The starting design is a nanobody (VHH) of 113 residues, modelled against ORF26 from Fowl aviadenovirus A, where it sits on a patch of surface loops. Every structure and binding effect described here is computed, and none has been measured.

Target sequence: MLPPIGCDRLPEFDVVCPRDWIGFQSKCYYFSESESNWSEAEKFCRQQEAELAVPRSEEEKEFLLRQCGTGTNWLGVTRKSKDGADWVDASYDDYVPWYEIRGGGDCVYLNGDRVTSAYCDTQKLFVCSCQDSYSYWLENK

Starting nanobody: DVQLVESGGGLVQPGGSLRLSCAASESITDKMSLAWYRQGPGEQRELVAVIMGGGTINYADSVKGRFTISRDNAKNMVYLLMSNLRPEDTAVYYCNRGNKPPWGQGTQVTVSS

Here is the predicted structure of the unmutated complex.
């Protein structure tokens, strides 16, 4: 049971997201300025105590697409089997997209106005995400 | 590995409601994505609704505002409440963890006057 939220009971937060990260709907996002392959992007995000971003709502997907503009940015989604449309993210067993993922590659990225897949060794920008500090506090007390 | 069995389909008039049920053979957890699909006559199977791992819910545009997906982990059940049904909703409805074989038998929903 969460305690009642009142002014005297709130934790002290100096910042909700790390510097240079963008907040959206209880998450913080880092949009890289350098390209890498998928594996190196995933490692970078983990070193920041984050993960490659995974769209889990239409609103989040549209936010990510808007922020990426004309760039191409890795997401934290990969293809599980060559024959199917089975997708995986690092946090859960399965990723069930409600939108079309184009392309025949194993690693997923934001591509203009759509989500696409490509060979995982290609060089792309990437997006990391994590919970903001207030939401993390609420879920772990 | 988790077996999913659909039920609750039937014949209903346009504008009517039905609640579909999906019984899981093993415990379902908040990490699982659980979804309803449907396949109409001569059509490809399409996603209707999904509860993503972590709890976020997404719907196909054709059913937004009319259908509600939910789950009860204690009972190992997934539900689809369908309201304001239209003839276009006629299909066999399937419950699945992410468009993966094996598919269950499904449950037929027929919307007809």
């Amino acid at each position: 049971m969460l305690p009642p939220i009142g002014c005297d009971r709130l934790p002290e937060f100096d910042v909700v997201c790390p510097r240079d990260w963008i907040g959206f709907q209880s998450k913080c996002y880092y949009f890289s300025e350098s390209e890498s392959n998928w594996s190196e992007a995933e490692k970078f995000c983990r070193q920041q105590e984050a993960e490659l971003a995974v769209p889990r709502s239409e609103e989040e997907k549209e936010f990510l697409l808007r922020q990426c503009g004309t760039g191409t940015n890795w997401l934290g989604v990969t293809r599980k089997s060559k024959d199917g449309a089975d997708w995986v993210d690092a946090s859960y067993d399965d990723y069930v997209p409600w939108y079309e993922i184009r392309g025949g590659g194993d690693c997923v990225y934001l591509n203009g106005d759509r989500v696409t897949s490509a060979y995982c060794d290609t060089q792309k920008l990437f997006v990391c995400s994590c919970q903001d500090s207030y939401s993390y506090w609420l879920e772990n007390k | 590995d988790v077996q999913l069995v659909e039920s609750g389909g039937g014949l209903v008039q346009p504008g009517g409601s039905l609640r579909l049920s999906c019984a899981a053979s093993e415990s379902i957890t908040d990490k699982m994505s659980l979804a309803w699909y449907r396949q109409g006559p001569g059509e490809q199977r399409e996603l209707v609704a999904v509860i993503m791992g972590g709890g976020t819910i997404n719907y196909a545009d054709s059913v937004k505002g009319r259908f509600t997906i939910s789950r009860d982990n204690a009972k190992n059940m997934v539900y689809l409440l369908m309201s304001n049904l239209r003839p276009e909703d006629t299909a066999v409805y399937y419950c699945n963890r992410g468009n993966k074989p094996p598919w269950g038998q499904g449950t037929q929903v027929t919307v007809s006057s």

Residues are numbered sequentially along each chain, without an antibody numbering scheme. In the nanobody's CDR2, V50 rests on the target's V96, M52 on its Y95 and W98, and T56 on its R56. Binder N58 hydrogen-bonds to the backbone of target R56 and, along with framework residue L47, lies against target W98. In CDR3, R97 forms a salt bridge with the target's D94, while K100 touches target D86 and comes near the like charge of target K80.

The first step is G53A in CDR2, and this variant's interface with the target is predicted to bind worse. The glycine only grazes target R56, and with alanine there is no reliable pose to inspect. The added methyl may crowd the site or restrict the loop, but the contacts cannot settle that. The starting design stays.

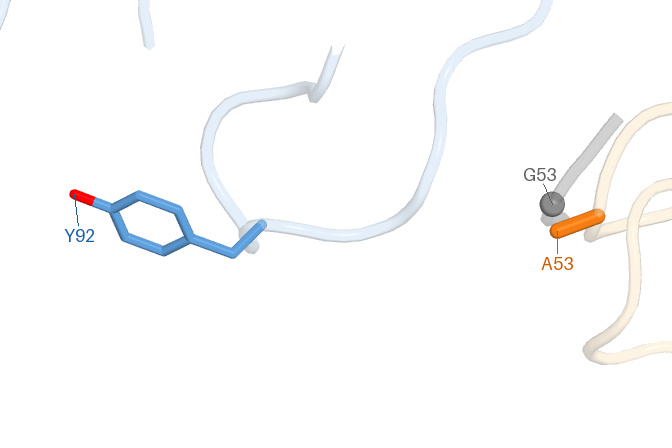
G53A near target Y92, with the old side chain in gray, the new one in orange and target residues in blue. Only one of the repeated predictions is pictured each time, with dashes for its possible hydrogen bonds; a bond that most other predictions lack is treated as absent in the text.

With M52Q, also in CDR2, the modelled complex strengthens. Methionine lies against the target's Y95 and W98, whereas glutamine sits against target V96 and hydrogen-bonds to its backbone. Binder K31 also gains contact with target D93, and binder L47 with V96. Loops often leave backbone groups free, and an amide that satisfies one plausibly anchors the binder better than a purely nonpolar contact. M52Q is carried forward.

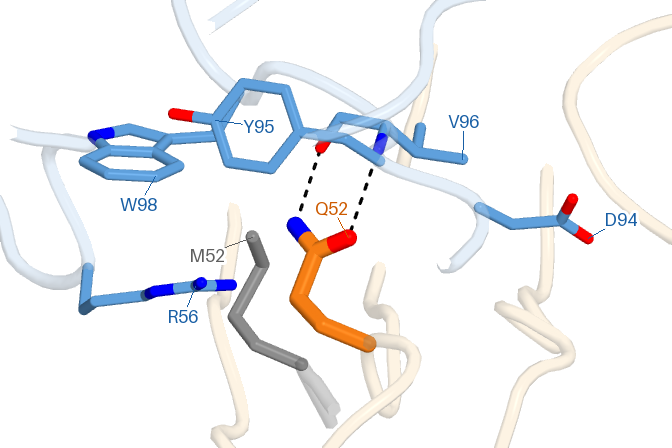
M52Q with target R56, D94, Y95, V96 and W98.

Next comes T56Y in CDR2, and this variant seems, in the prediction, to bind more strongly than the best design so far. Both side chains lean on the target's R56, but an aromatic ring offers arginine a broad face and possibly a cation–π interaction. Binder K31 rearranges too, giving up a salt bridge with target D93 and a backbone hydrogen bond with D94 for contact with Y92 and a backbone bond with D93. Binder R97 picks up a salt bridge with D93. The design now carries M52Q/T56Y.

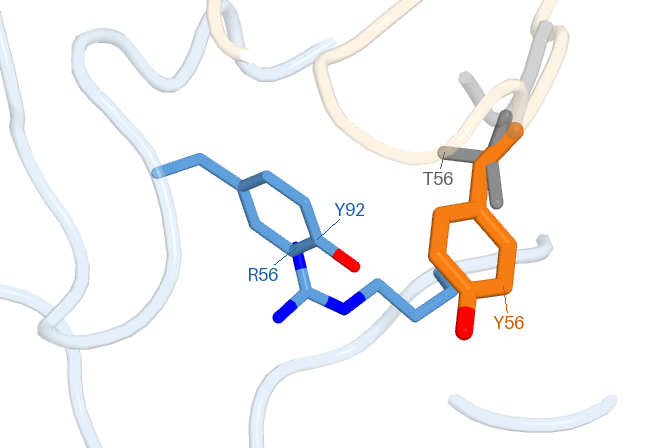
T56Y with target R56 and Y92.

With Q52N in place, the binder's grip is expected to stay about the same. Asparagine keeps the hydrogen bond to the backbone of target V96 and also touches Y95. The pose shifts: binder K31 returns to its earlier partners, and G53 gains a backbone hydrogen bond to target D94 while S33 loses its bond to that residue's backbone. The amide appears to matter more than the exact length of the side chain. Q52 is kept.

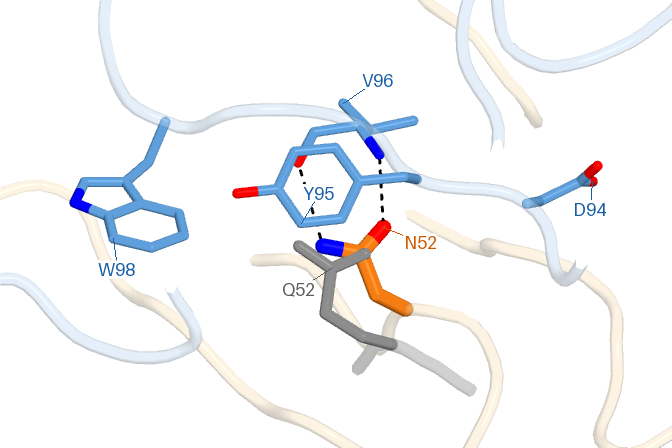
Q52N with target D94, Y95, V96 and W98.

The Y56I variant is predicted to be a worse binder than the best design so far. Isoleucine still meets the target's R56, but it has no flat ring, which suggests that hydrophobic bulk alone does not replace tyrosine. Binder K31 and G53 change partners much as they do with Q52N, where there is no clear cost, so that rearrangement is an unlikely explanation. Y56 stays.

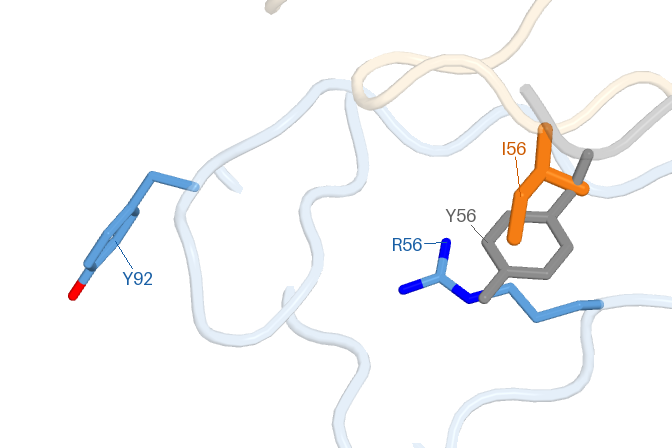
Y56I with target R56 and Y92.

Y56R likely makes the nanobody a far looser binder. The new arginine lies against the target's own R56, putting positive charge beside positive charge where the ring used to be, and repulsion is a reasonable inference. Binder K31 and G53 rearrange again, and S33 loses its hydrogen bond to the backbone of target D94. The change is dropped.

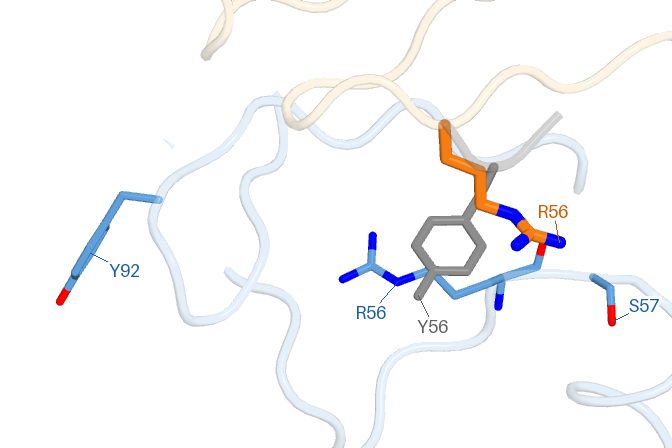
Y56R with target R56, S57 and Y92.

G53A is now made on the M52Q/T56Y design, and the interface is predicted to bind better. Here the glycine just brushes target Y92, while alanine settles against D93. Binder K31 regains its salt bridge with D93 and backbone bond with D94, and K100 forms a salt bridge with target D86. K31 lets go of Y92 and the D93 backbone, and L47 of V96. The same change is unfavorable in the starting design, so the changes at 52 and 56 have presumably placed the loop where a methyl fits. M52Q/G53A/T56Y becomes the best design so far.

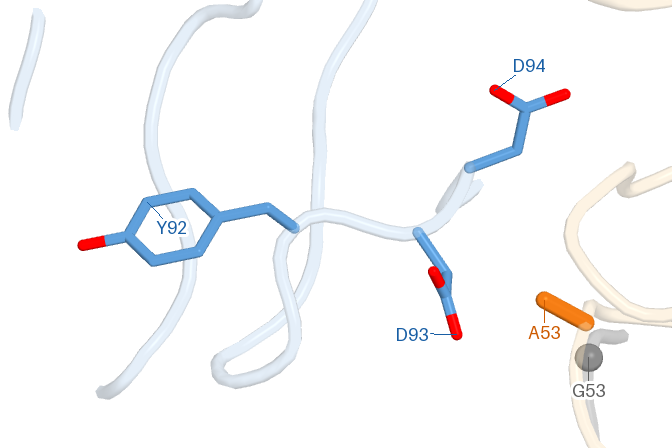
G53A with target Y92, D93 and D94.

With N99E in CDR3, the modelled complex remains about as stable as before. Asparagine and glutamate both only skim the target's A85, so the position seems too peripheral for the new charge to count. N99 is retained.

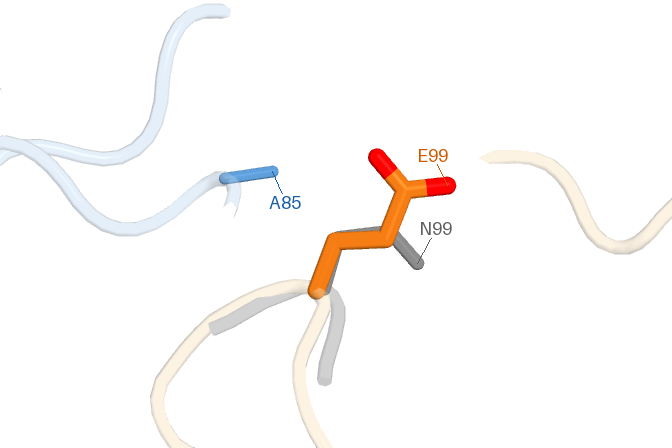
N99E beside target A85.

The Q52M variant, which restores the original residue, appears in the model to bind far less strongly than the best design so far. Methionine returns to the target's Y95 and W98 and cannot make the hydrogen bond to the V96 backbone. Binder K31 also loses its backbone bond with target D94. Binder R97 is no longer near the like charge of target K80, but any relief seems small beside the loss of the amide. Q52 stays.

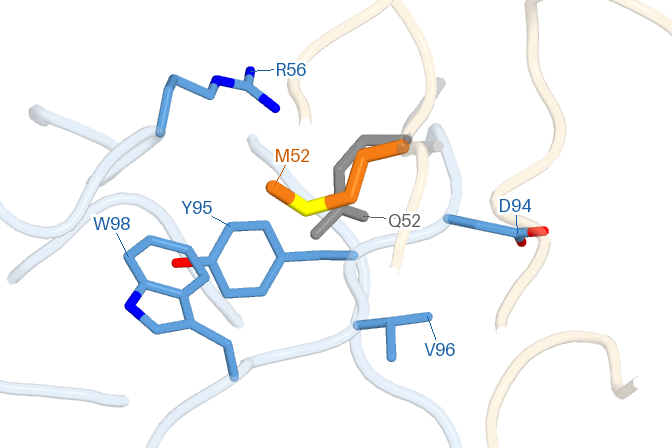
Q52M with target R56, D94, Y95, V96 and W98.

Given Q52S, the binder's hold is expected to loosen greatly. The variant has no dependable pose, so its contacts cannot be read. Serine can form hydrogen bonds, but it may be too short to reach the backbone of target V96 as glutamine and asparagine do. It is not adopted.

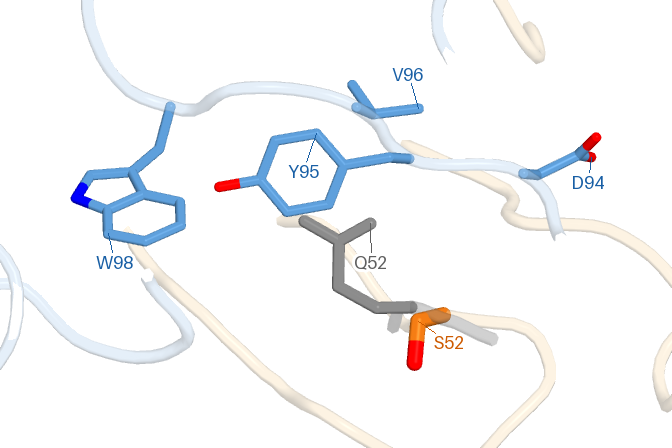
Q52S, laid onto the earlier design's pose, with target D94, Y95, V96 and W98.

The S33I variant, changed in CDR1, is computed to be a worse binder than the best design so far. Serine hydrogen-bonds with the target's D94 through both its backbone and its hydroxyl, and nestles against D94 and V96. Isoleucine keeps the packing but none of those bonds. Nearby, binder K31 loses its hold on target D93 and D94. Binder L47 regains V96, but binder D61 and K100 approach like charges at target E58 and K80. A small polar residue seems to suit this spot, and S33 remains.

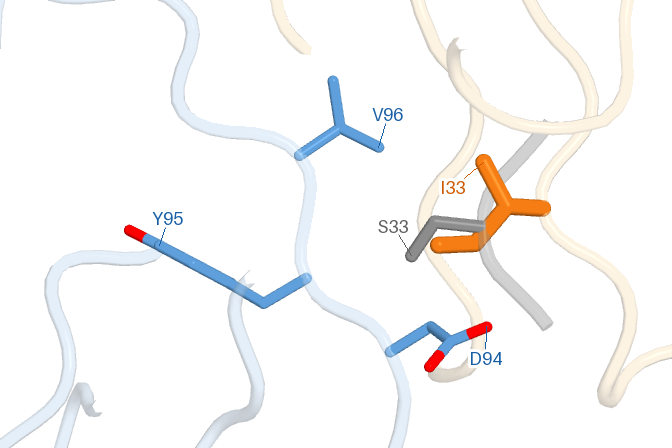
S33I with target D94, Y95 and V96.

A53D likely makes the binder far looser than the best design so far. Where alanine rests on target D93, aspartate brings a negative charge close to both D89 and D93. Binder K31 and S33 lose backbone hydrogen bonds to target D94, and a new salt bridge from binder K100 to D94 evidently does not compensate. Repulsion and extra bulk may both contribute. A53 is kept.

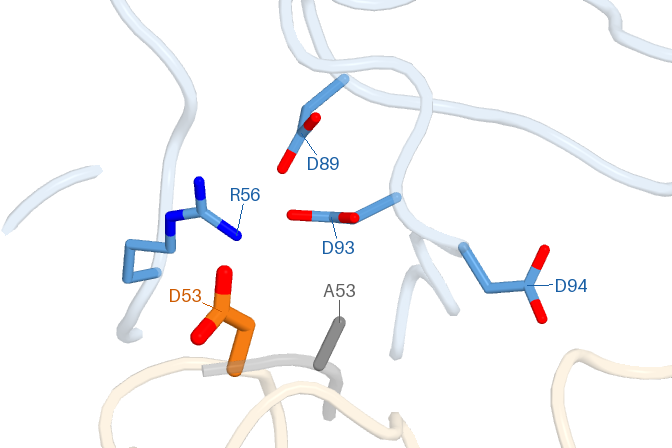
A53D with target R56, D89, D93 and D94.

For the A53R variant, the interface is predicted to bind far worse. Arginine does form salt bridges with the target's D89 and D93, but it also comes near the positive target R56, and binder K31 and S33 again lose their backbone bonds to D94. Since either charge fares badly and disrupts the same bonds, the likelier limit is room: a larger side chain may pry CDR1 off the target loop. A53 stays.

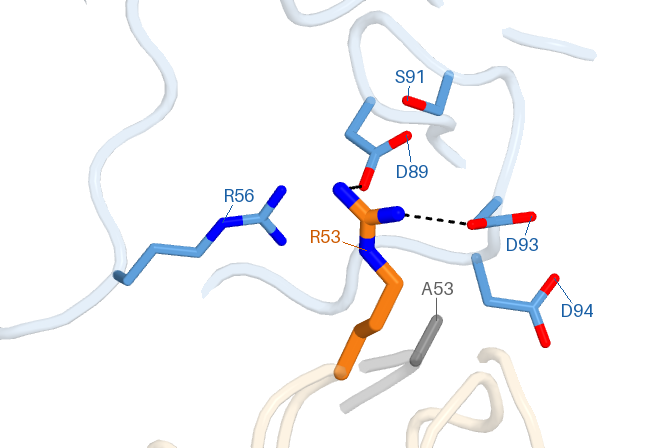
A53R with target R56, D89, S91, D93 and D94.

With Y56R, this time on the design containing A53, the modelled complex weakens greatly. The binder's arginine lies against target R56 and adds a hydrogen bond to its backbone, with no contacts changing elsewhere. That points to a local cause, probably the lost ring together with the neighboring like charges. Y56 is retained.

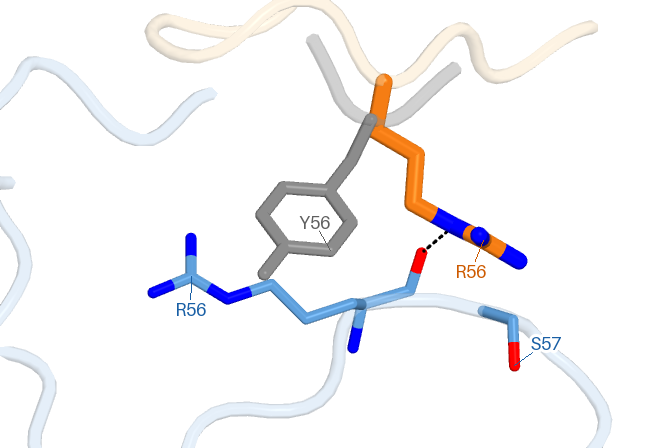
Y56R with target R56 and S57.

The V50Y variant, changed in CDR2, is predicted to bind far less strongly than the best design so far. Valine fits against the target's V96, and with tyrosine no trustworthy pose emerges. The ring may be too large for this central position, though there are no contacts to confirm it. V50 stays.

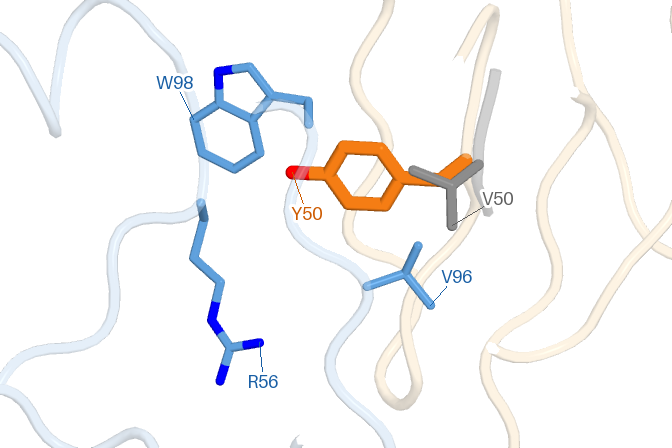
V50Y with target R56, V96 and W98.

The best design overall is M52Q/G53A/T56Y, which has a confidently modelled interface and is predicted to bind far better than the start.

Final nanobody: DVQLVESGGGLVQPGGSLRLSCAASESITDKMSLAWYRQGPGEQRELVAVIQAGGYINYADSVKGRFTISRDNAKNMVYLLMSNLRPEDTAVYYCNRGNKPPWGQGTQVTVSS

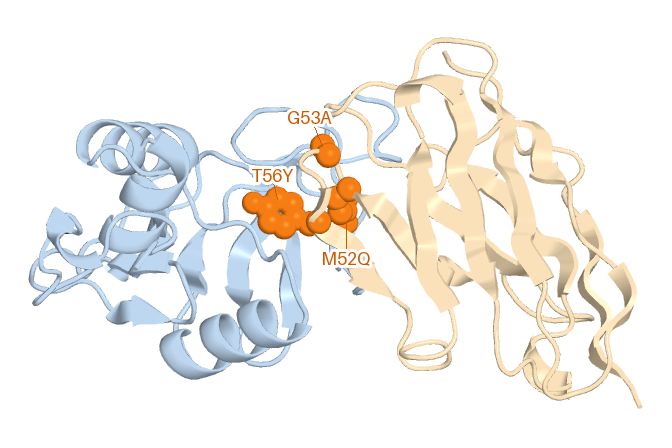
The whole final complex, with the target in pale blue, the binder in pale orange and the side chains that differ from the start as orange spheres.

For this target, the predictions favor a binder that follows the loop from D93 to W98, hydrogen-bonds to its backbone and covers the target's R56. On the binder, that means an amide at 52 (glutamine or asparagine) to reach the V96 backbone, tyrosine at 56 against the arginine, serine at 33 to bond with D94, and a compact valine at 50. Alanine is favored at 53, but only in the design that already has Q52 and Y56. Binder L47 and N58 cover target W98, while K31, R97 and K100 pair with target D93, D94 and D86, although no step tests these residues directly. Position 99 tolerates glutamate without benefit.

The predictions disfavor methionine or serine at 52, isoleucine and especially arginine at 56, isoleucine at 33, tyrosine at 50, and a larger charged residue of either sign at 53. Even new salt bridges with the target's aspartates do not appear to pay when the backbone hydrogen bonds to D94 are lost along the way.